# Antibody Fv design against a MazF family transcriptional regulator

The target was a MazF family transcriptional regulator from Actinomycetes, possibly a single domain of it.

Target sequence: MKRGEIWTLDDGRSVLVISLDGLEGAYGAVLAIALHPAGRFPDTAMSVTIEEPLPCTAVAVNVQQLRTTRFEEAKLHGSVDAATLARVGQALRAVLDL

Starting Fv, with heavy (HC) and light (LC) chains each numbered sequentially: VH: EVQLVQSGAEVKKPGSSVKVSCKASGYTLTFGLRHWVRQAPGQSLEWIGYIKTRSGKTDYNQKFKNRATLTVDNPTNTAYMELSSLRSEDTAFYYCVNQDWEPYYWGQGTLVTVSS VL: DIQLTQSPSTLSASVGDRVTITCRASESDLLDSDWTLTWFQQKPGKAPKLLMYAASFLESGVPSRFSGSGSGTEFTLTISSLQPDDFATYYCQQNEDGRLSFGQGTKVEVK

Predicted starting complex, target first:
């Protein structure tokens, strides 16, 4: 799992990986943000609407540490484009005051 | 839209087994969990266990671990719950519940009555 | 496993009342228990219906008079102005790595 990828975990939840590539090898975990189905969360400066690869809203305050074992039976949907990932980065900076 | 359609009501004697089916339509459940939950008349909800639809791995409430068996048949998009050594306390509505990207959907429920 | 206690167990109310239902978790060893906290509505003879997920997010088609809040071990469901369709039993649910726990339910009935 790499930064910018959207995965559906084996419990049905979907996440966007936001951590530095290689972190999964070094620590056995990644940081990811929870995704909500499209149209269920208001658009704010702290949220990002995503159309591809999975229509959803990413909410920057919902950061999770996930062990790599959580992805063993997960489905990869693909990666968000660079513009979307930049918007996610800006939302994360806002919630972290960076 | 997901529809979960369960098999019909059953009347069983103590000591026997019951197998309830739950067929999904409108969506192929290739990921996530299929839960089973029961509710005795007038009582609260009680989690029985789940099965992972892709791998077939299961986890059970300890109360049911030795009596419940959860299976899936992916070609027919159908989950099954078998409960053995039935007692009168097992009289309840039994629900299948999916947990995947789409929010929880519940089957219509199957009444299982255990009486001598 | 997490135990959920709802209060009150029964609530008598009139149309137009503001109704608040509380769900308390015995403890939380989840990093974001509010992300997995779910509310259901159940009417007699029917399966539970999803109202809210992630403590505060409305399911599609649920009226805006329903709202949720809370985090950690204490969560609330509020109906801002009770309607005839809202007389039902309400359950909170927690999901701990696939293992479900349910509150005992809160019955909202006509005063």
């Amino acid at each position: 799992m790499k930064r910018g990828e959207i995965w559906t975990l084996d419990d049905g939840r979907s996440v966007l990986v936001i951590s530095l590539d290689g972190l999964e090898g070094a620590y056995g975990a990644v940081l990811a943000i929870a995704l909500h189905p499209a149209g269920r969360f208001p658009d704010t400066a702290m949220s990002v609407t995503i159309e591809e690869p999975l229509p959803c809203t990413a909410v920057a305050v919902n950061v999770q540490q996930l062990r790599t074992t959580r992805f063993e039976e997960a489905k990869l949907h693909g990666s968000v484009d660079a513009a979307t990932l930049a918007r996610v980065g800006q939302a994360l900076r806002a919630v972290l005051d960076l | 839209e997901v529809q979960l359609v369960q098999s019909g009501a059953e009347v069983k004697k103590p000591g026997s087994s019951v197998k309830v089916s739950c067929k999904a339509s409108g969506y192929t459940l290739t990921f996530g969990l299929r839960h089973w939950v029961r509710q005795a008349p007038g009582q609260s909800l009680e989690w029985i266990g789940y099965i992972k639809t892709r791998s077939g791995k299961t986890d059970y409430n300890q109360k049911f671990k030795n009596r419940a068996t959860l299976t899936v048949d992916n070609p027919t998009n159908t989950a099954y719950m078998e409960l053995s050594s039935l007692r009168s306390e097992d009289t309840a509505f039994y629900y299948c519940v999916n947990q995947d990207w789409e929010p929880y959907y519940w089957g219509q429920g199957t009444l299982v009555t255990v009486s001598s | 496993d997490i135990q959920l206690t709802q209060s009150p167990s029964t609530l008598s109310a009139s149309v137009g009342d503001r109704v608040t239902i509380t769900c308390r978790a015995s403890e939380s060893d989840l990093l974001d228990s509010d992300w997995t906290l779910t509310w259901f509505q159940q009417k007699p003879g029917k399966a539970p219906k999803l109202l809210m997920y992630a403590a505060s997010f409305l399911e599609s088609g649920v009226p805006s008079r329903f709202s949720g809040s809370g985090s950690g071990t204490e969560f609330t469901l509020t109906i801002s102005s009770l309607q005839p369709d809202d007389f039902a039993t309400y359950y909170c649910q927690q999901n701990e790595d696939g293992r479900l726990s349910f509150g005992q339910g809160t019955k909202v009935e006509v005063k």

All structures were computed, so every binding effect was a prediction rather than a measurement.

## CDR-H3 and the surrounding loops

HC P103G, in CDR-H3, was predicted to favor binding strongly. Proline had rested against target R40. Glycine made no lasting contact, but neighboring HC E102 now packed against target P37 and formed a backbone hydrogen bond to R40. A more flexible loop plausibly allowed this fit. The variant became the template, the design on which further mutations were made.

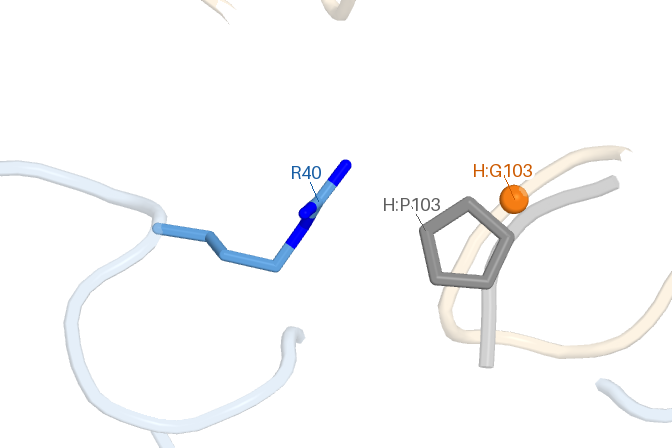
HC P103G beside target R40, with the old side chain gray, the new residue orange and the target blue. In every panel, a dashed line is a polar contact in that particular model; the discussion ignores those that don't recur across predictions.

For HC F31Q/L33K/K52Y with LC Y53E, the prediction was far worse than for the template, which was retained. HC F31 had covered target T8, A74 and K75, and HC L33 had touched D11. HC K52 had paired with target D10, and LC Y53 had held R40. No reliable pose emerged, so the new contacts were unknown.

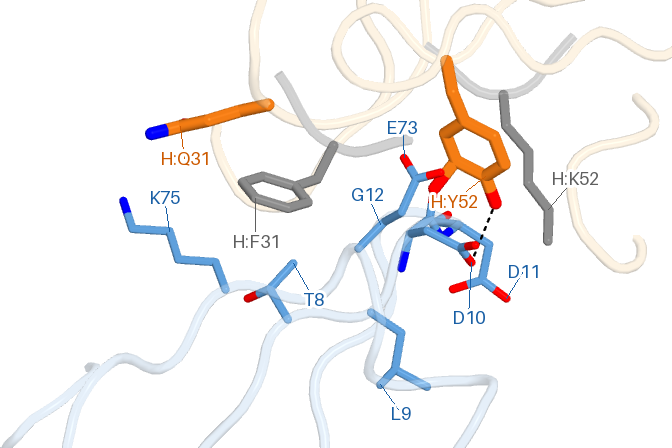
HC F31Q/K52Y near target T8, D10, E73 and K75.

Next came HC Q99N with LC D32T/Y53Q/E59N. Predicted affinity was sharply lowered, and the variant was dropped. In a shifted pose, HC N99 bonded to the backbone of target D11, while LC T32 only grazed the surface. Target R40 lost its salt bridge with LC E59 and its hydrogen bonds with LC Y53 and HC E102, which probably outweighed the gains.

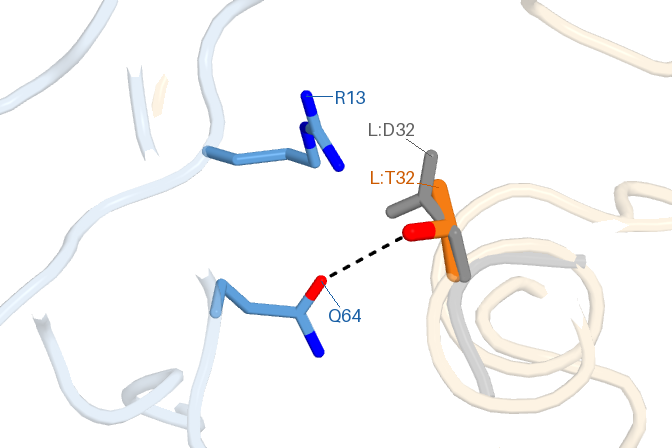
LC D32T near target R13 and Q64, with the old binder laid onto the new pose.

HC F31I/R54P/D100G with LC T36Y was flagged as probably tighter in the model and became the template. The pose moved, and in CDR-H1, I31 traded target K75 for L9 and D10 while keeping T8 and A74. HC P54 gave up a salt bridge to target E73, but HC K57 formed one. HC position 100 still only brushed target G12. In CDR-L1, Y36 reached target R13 and Q64, where the shorter threonine had made no stable contact. The added packing may have helped, though no mutation was tested alone.

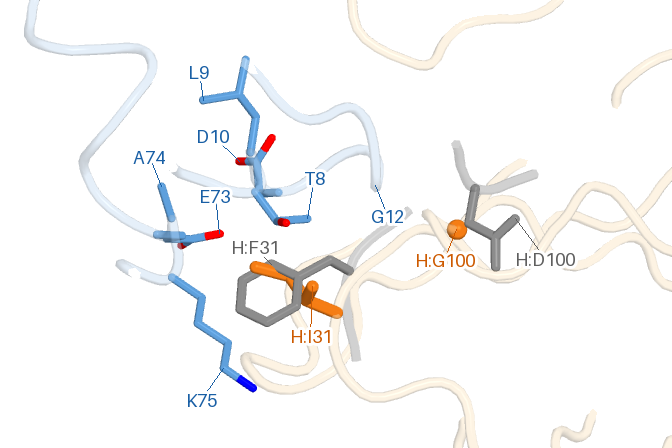
HC F31I/D100G with target T8, L9, D10, G12 and A74.

## The charged surface around target D10, R13 and E73

Predicted binding after LC N95D/G98R was stronger, and both mutations joined the template. Neither CDR-L3 position had engaged the target before. Now LC D95 formed a salt bridge with target R13, and LC R98 with target D10. LC W35 also settled against target R13, V15 and Q64. These gains apparently outweighed the like charges brought together: LC D95 near target D11, and LC R98 near target R70.

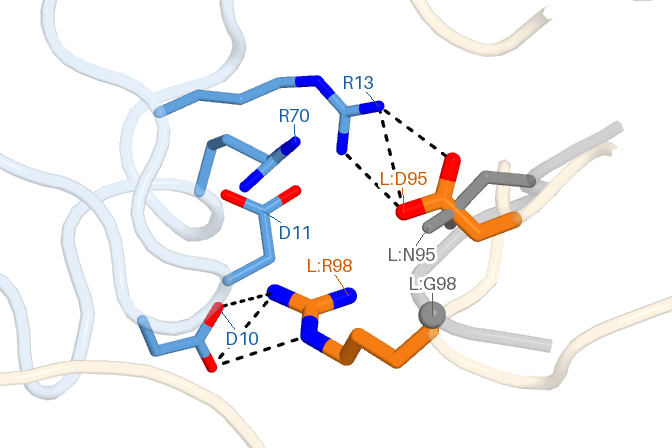
LC N95D/G98R among target D10, D11, R13 and R70.

HC K52Y with LC E59M was predicted to disfavor binding strongly and was discarded. In CDR-H2, lysine had bridged target D10 and E73. Tyrosine touched both but could not offset their charge. Methionine likewise lost the salt bridge to target R40, and the bridge from HC K57 to E73 disappeared too. Extra packing seemed a poor substitute for these charge pairs.

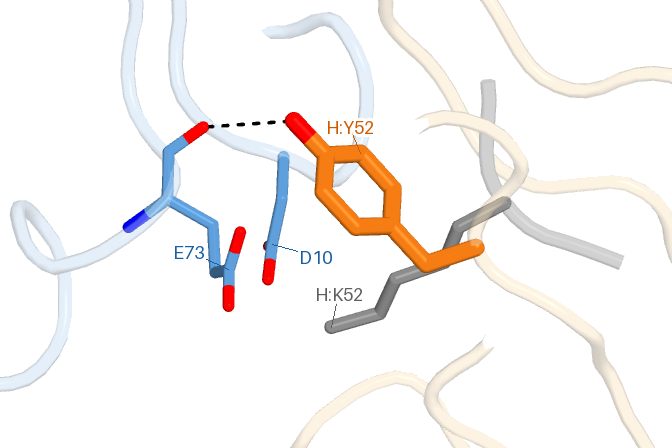
HC K52Y beside target D10 and E73.

For HC S55Y/Q99N/G100Q with LC D32L, the computed result was much worse, leaving the template unchanged. HC Y55 lost serine's hydrogen bond to target E73, and the shorter HC N99 lost the bond to the D11 backbone. Neither HC Q100 nor LC L32 gained a firm contact, so the lost bonds probably went uncompensated.

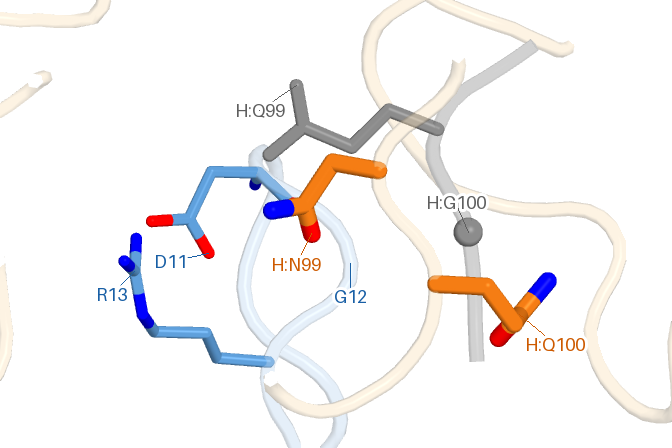
HC Q99N/G100Q near target D11, G12 and R13.

## CDR-H1 and the light-chain contacts

The next variant carried HC G32R/Y105D with LC D32N/F57Y. Its predicted affinity was greatly lowered, and it was set aside. LC Y57 kept target H36 and F41 and added a hydrogen bond to N62, while LC N32 bonded to the backbone of target Q65. Neither new HC residue held the target, and HC S55 lost its bond to E73. With contacts mostly gained, they did not explain so large a decline.

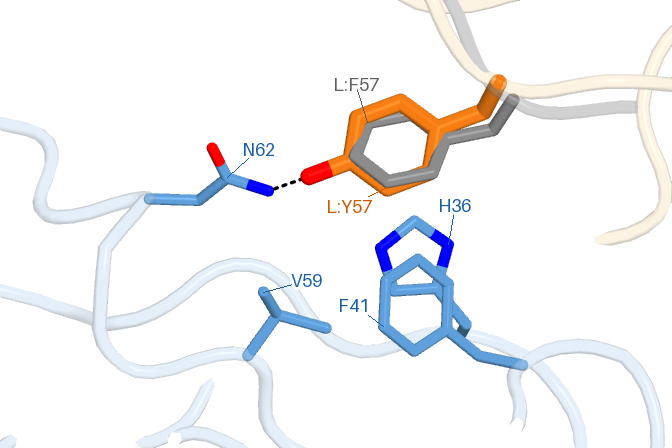
LC F57Y with target H36, F41, V59 and N62.

HC I31F/K52H with LC F57W/E59R was flagged as probably far looser in the model and was not kept. As the pose shifted, HC F31 touched more of the target, and LC position 57 left target H36 and F41 for A34 and N62. HC H52 lost the salt bridges to target D10 and E73, and LC R59, now the same charge as target R40, no longer engaged it. Lost charge pairing was again a likely cause.

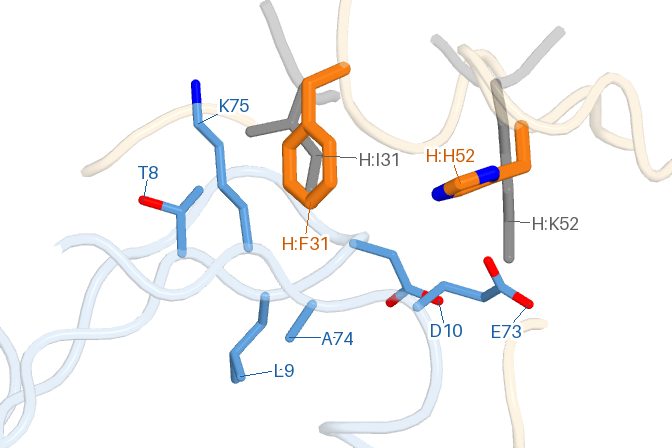
HC I31F/K52H near target T8, L9, D10, E73, A74 and K75.

Predicted binding after LC D32N alone was about the same, so the template kept aspartate. A glancing contact with target Q64 became a hydrogen bond, perhaps merely replacing one with water. This suggested that D32N had not by itself caused the earlier decline of the variant containing it.

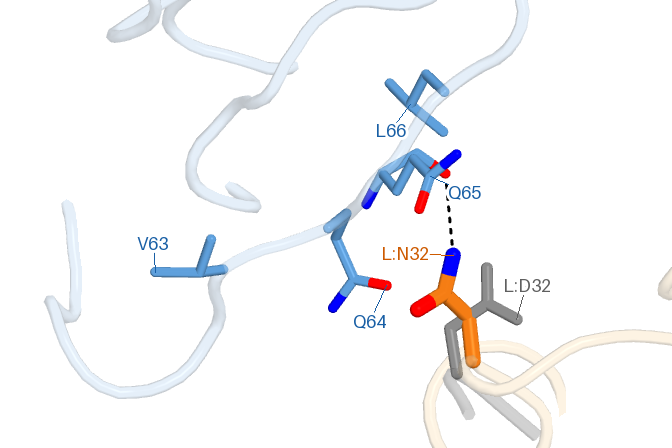
LC D32N beside target V63, Q64, Q65 and L66.

HC L33K with LC Y53S was predicted to disfavor binding and was dropped. Leucine had lain against target D11, whereas lysine formed a salt bridge with D10. However, nearby HC I31 lost its packing on target L9, D10 and A74, and the small framework serine lost tyrosine's hydrogen bond to target H36. Another charge pair at D10 apparently did not cover those losses.

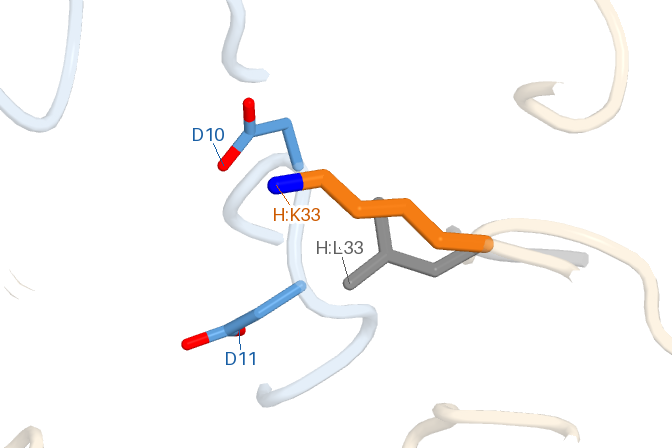
HC L33K next to target D10 and D11.

For HC G32A/S55K/Y105V with LC Y36H, the prediction was far worse, and the template stood. LC Y36 had packed against target R13 and bonded to R70, but histidine only skimmed them. None of the new HC residues made a stable contact, and target E73 lost both HC S55 and HC K57 as partners. Weakening these two patches plausibly explained the result.

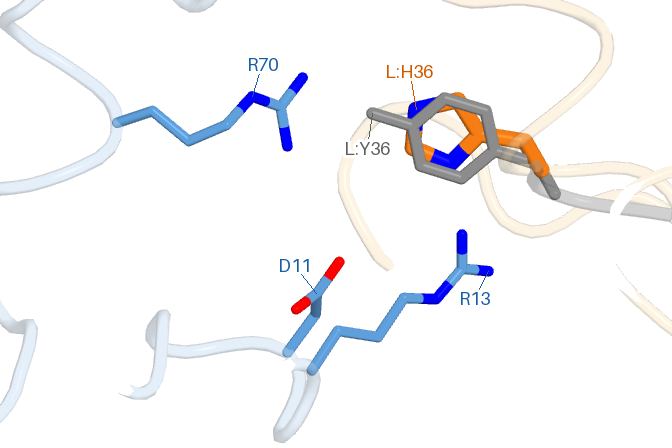
LC Y36H among target D11, R13 and R70.

## Side chains facing target R40, F41 and D11

Next came LC S60N, in CDR-L2. Predicted affinity was neither clearly raised nor lowered, and serine stayed. Serine had grazed target R40, and asparagine grazed G39 and R40, consistent with a peripheral position.

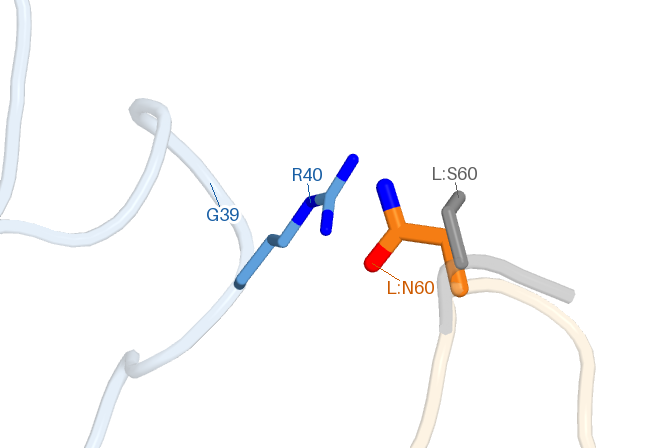
LC S60N near target G39 and R40.

LC F57V was flagged as probably indistinguishable from the template in the model and was not adopted. Valine lost target H36 but still packed against F41, suggesting that a smaller hydrophobic side chain sufficed here.

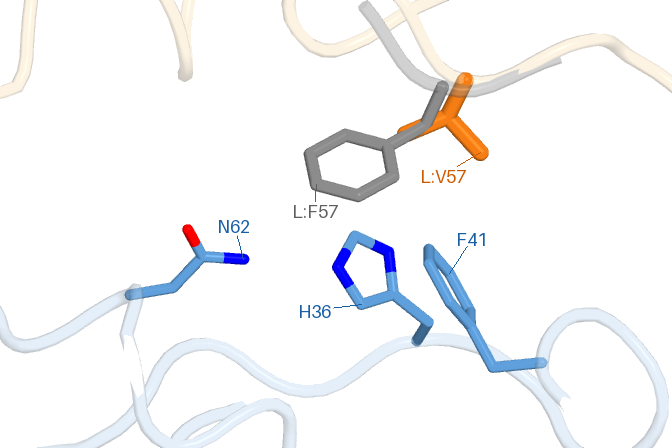
LC F57V with target H36, F41 and N62.

Expected binding after HC L33M was essentially the same, and leucine was retained. Methionine kept target D11 and also reached D10, while HC Q99 lost its hydrogen bond to the D11 backbone. The two changes may have canceled.

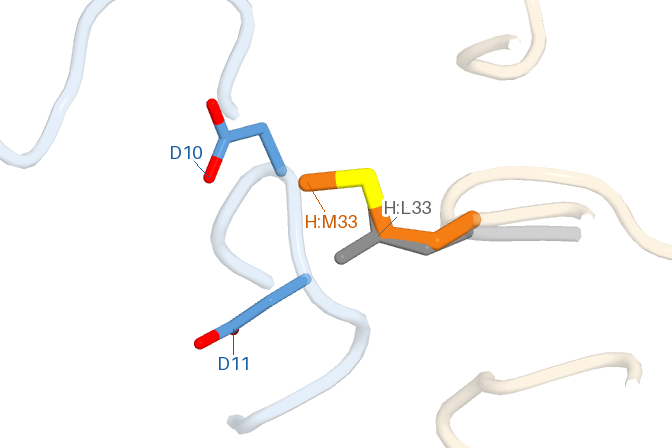
HC L33M beside target D10 and D11.

## The whole interface

The best design carried HC F31I/R54P/D100G/P103G and LC T36Y/N95D/G98R. It was predicted to bind far better than the starting Fv, with a confidently modeled interface.

Final sequence: VH: EVQLVQSGAEVKKPGSSVKVSCKASGYTLTIGLRHWVRQAPGQSLEWIGYIKTPSGKTDYNQKFKNRATLTVDNPTNTAYMELSSLRSEDTAFYYCVNQGWEGYYWGQGTLVTVSS VL: DIQLTQSPSTLSASVGDRVTITCRASESDLLDSDWYLTWFQQKPGKAPKLLMYAASFLESGVPSRFSGSGSGTEFTLTISSLQPDDFATYYCQQDEDRRLSFGQGTKVEVK

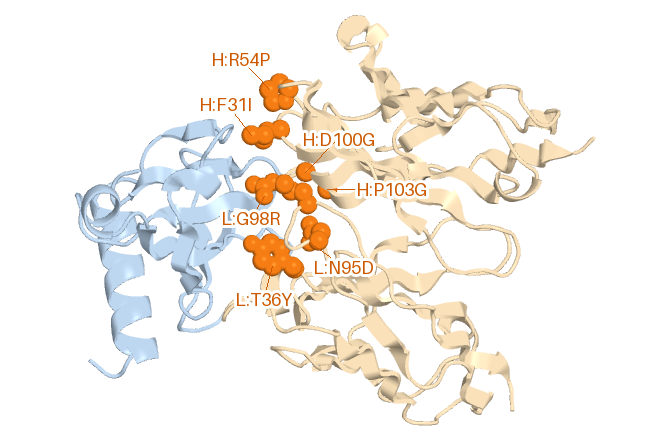
The final complex, with the target pale blue, the binder pale orange and the side chains that differ from the start as orange spheres.

The predictions favored complementary charges across the site: HC K52, HC K57 and LC R98 against the acidic target residues D10 and E73, LC D95 against target R13, and LC E59 against target R40. Hydrogen bonds from HC S55, HC Q99 and LC Y53 accompanied these pairs.

Aromatic side chains supplied much of the modeled packing. HC W101 lay against target S14, L35, H36, P37, L54 and C56, and LC W35 and Y36 met target R13, although neither tryptophan was ever mutated. Hydrophobic HC I31 covered target T8 to D10, while LC position 57 accepted phenylalanine or valine. Glycine in place of HC P103 was the only gain traced to a single mutation.

The predictions disfavored variants that removed the charge at HC K52 or LC E59, replaced LC Y36 or Y53, shortened HC Q99, or enlarged HC G32 or S55. These mutations always came with others, so their individual costs remained uncertain. Overall, the models favored adding contacts while keeping the target's charged residues paired.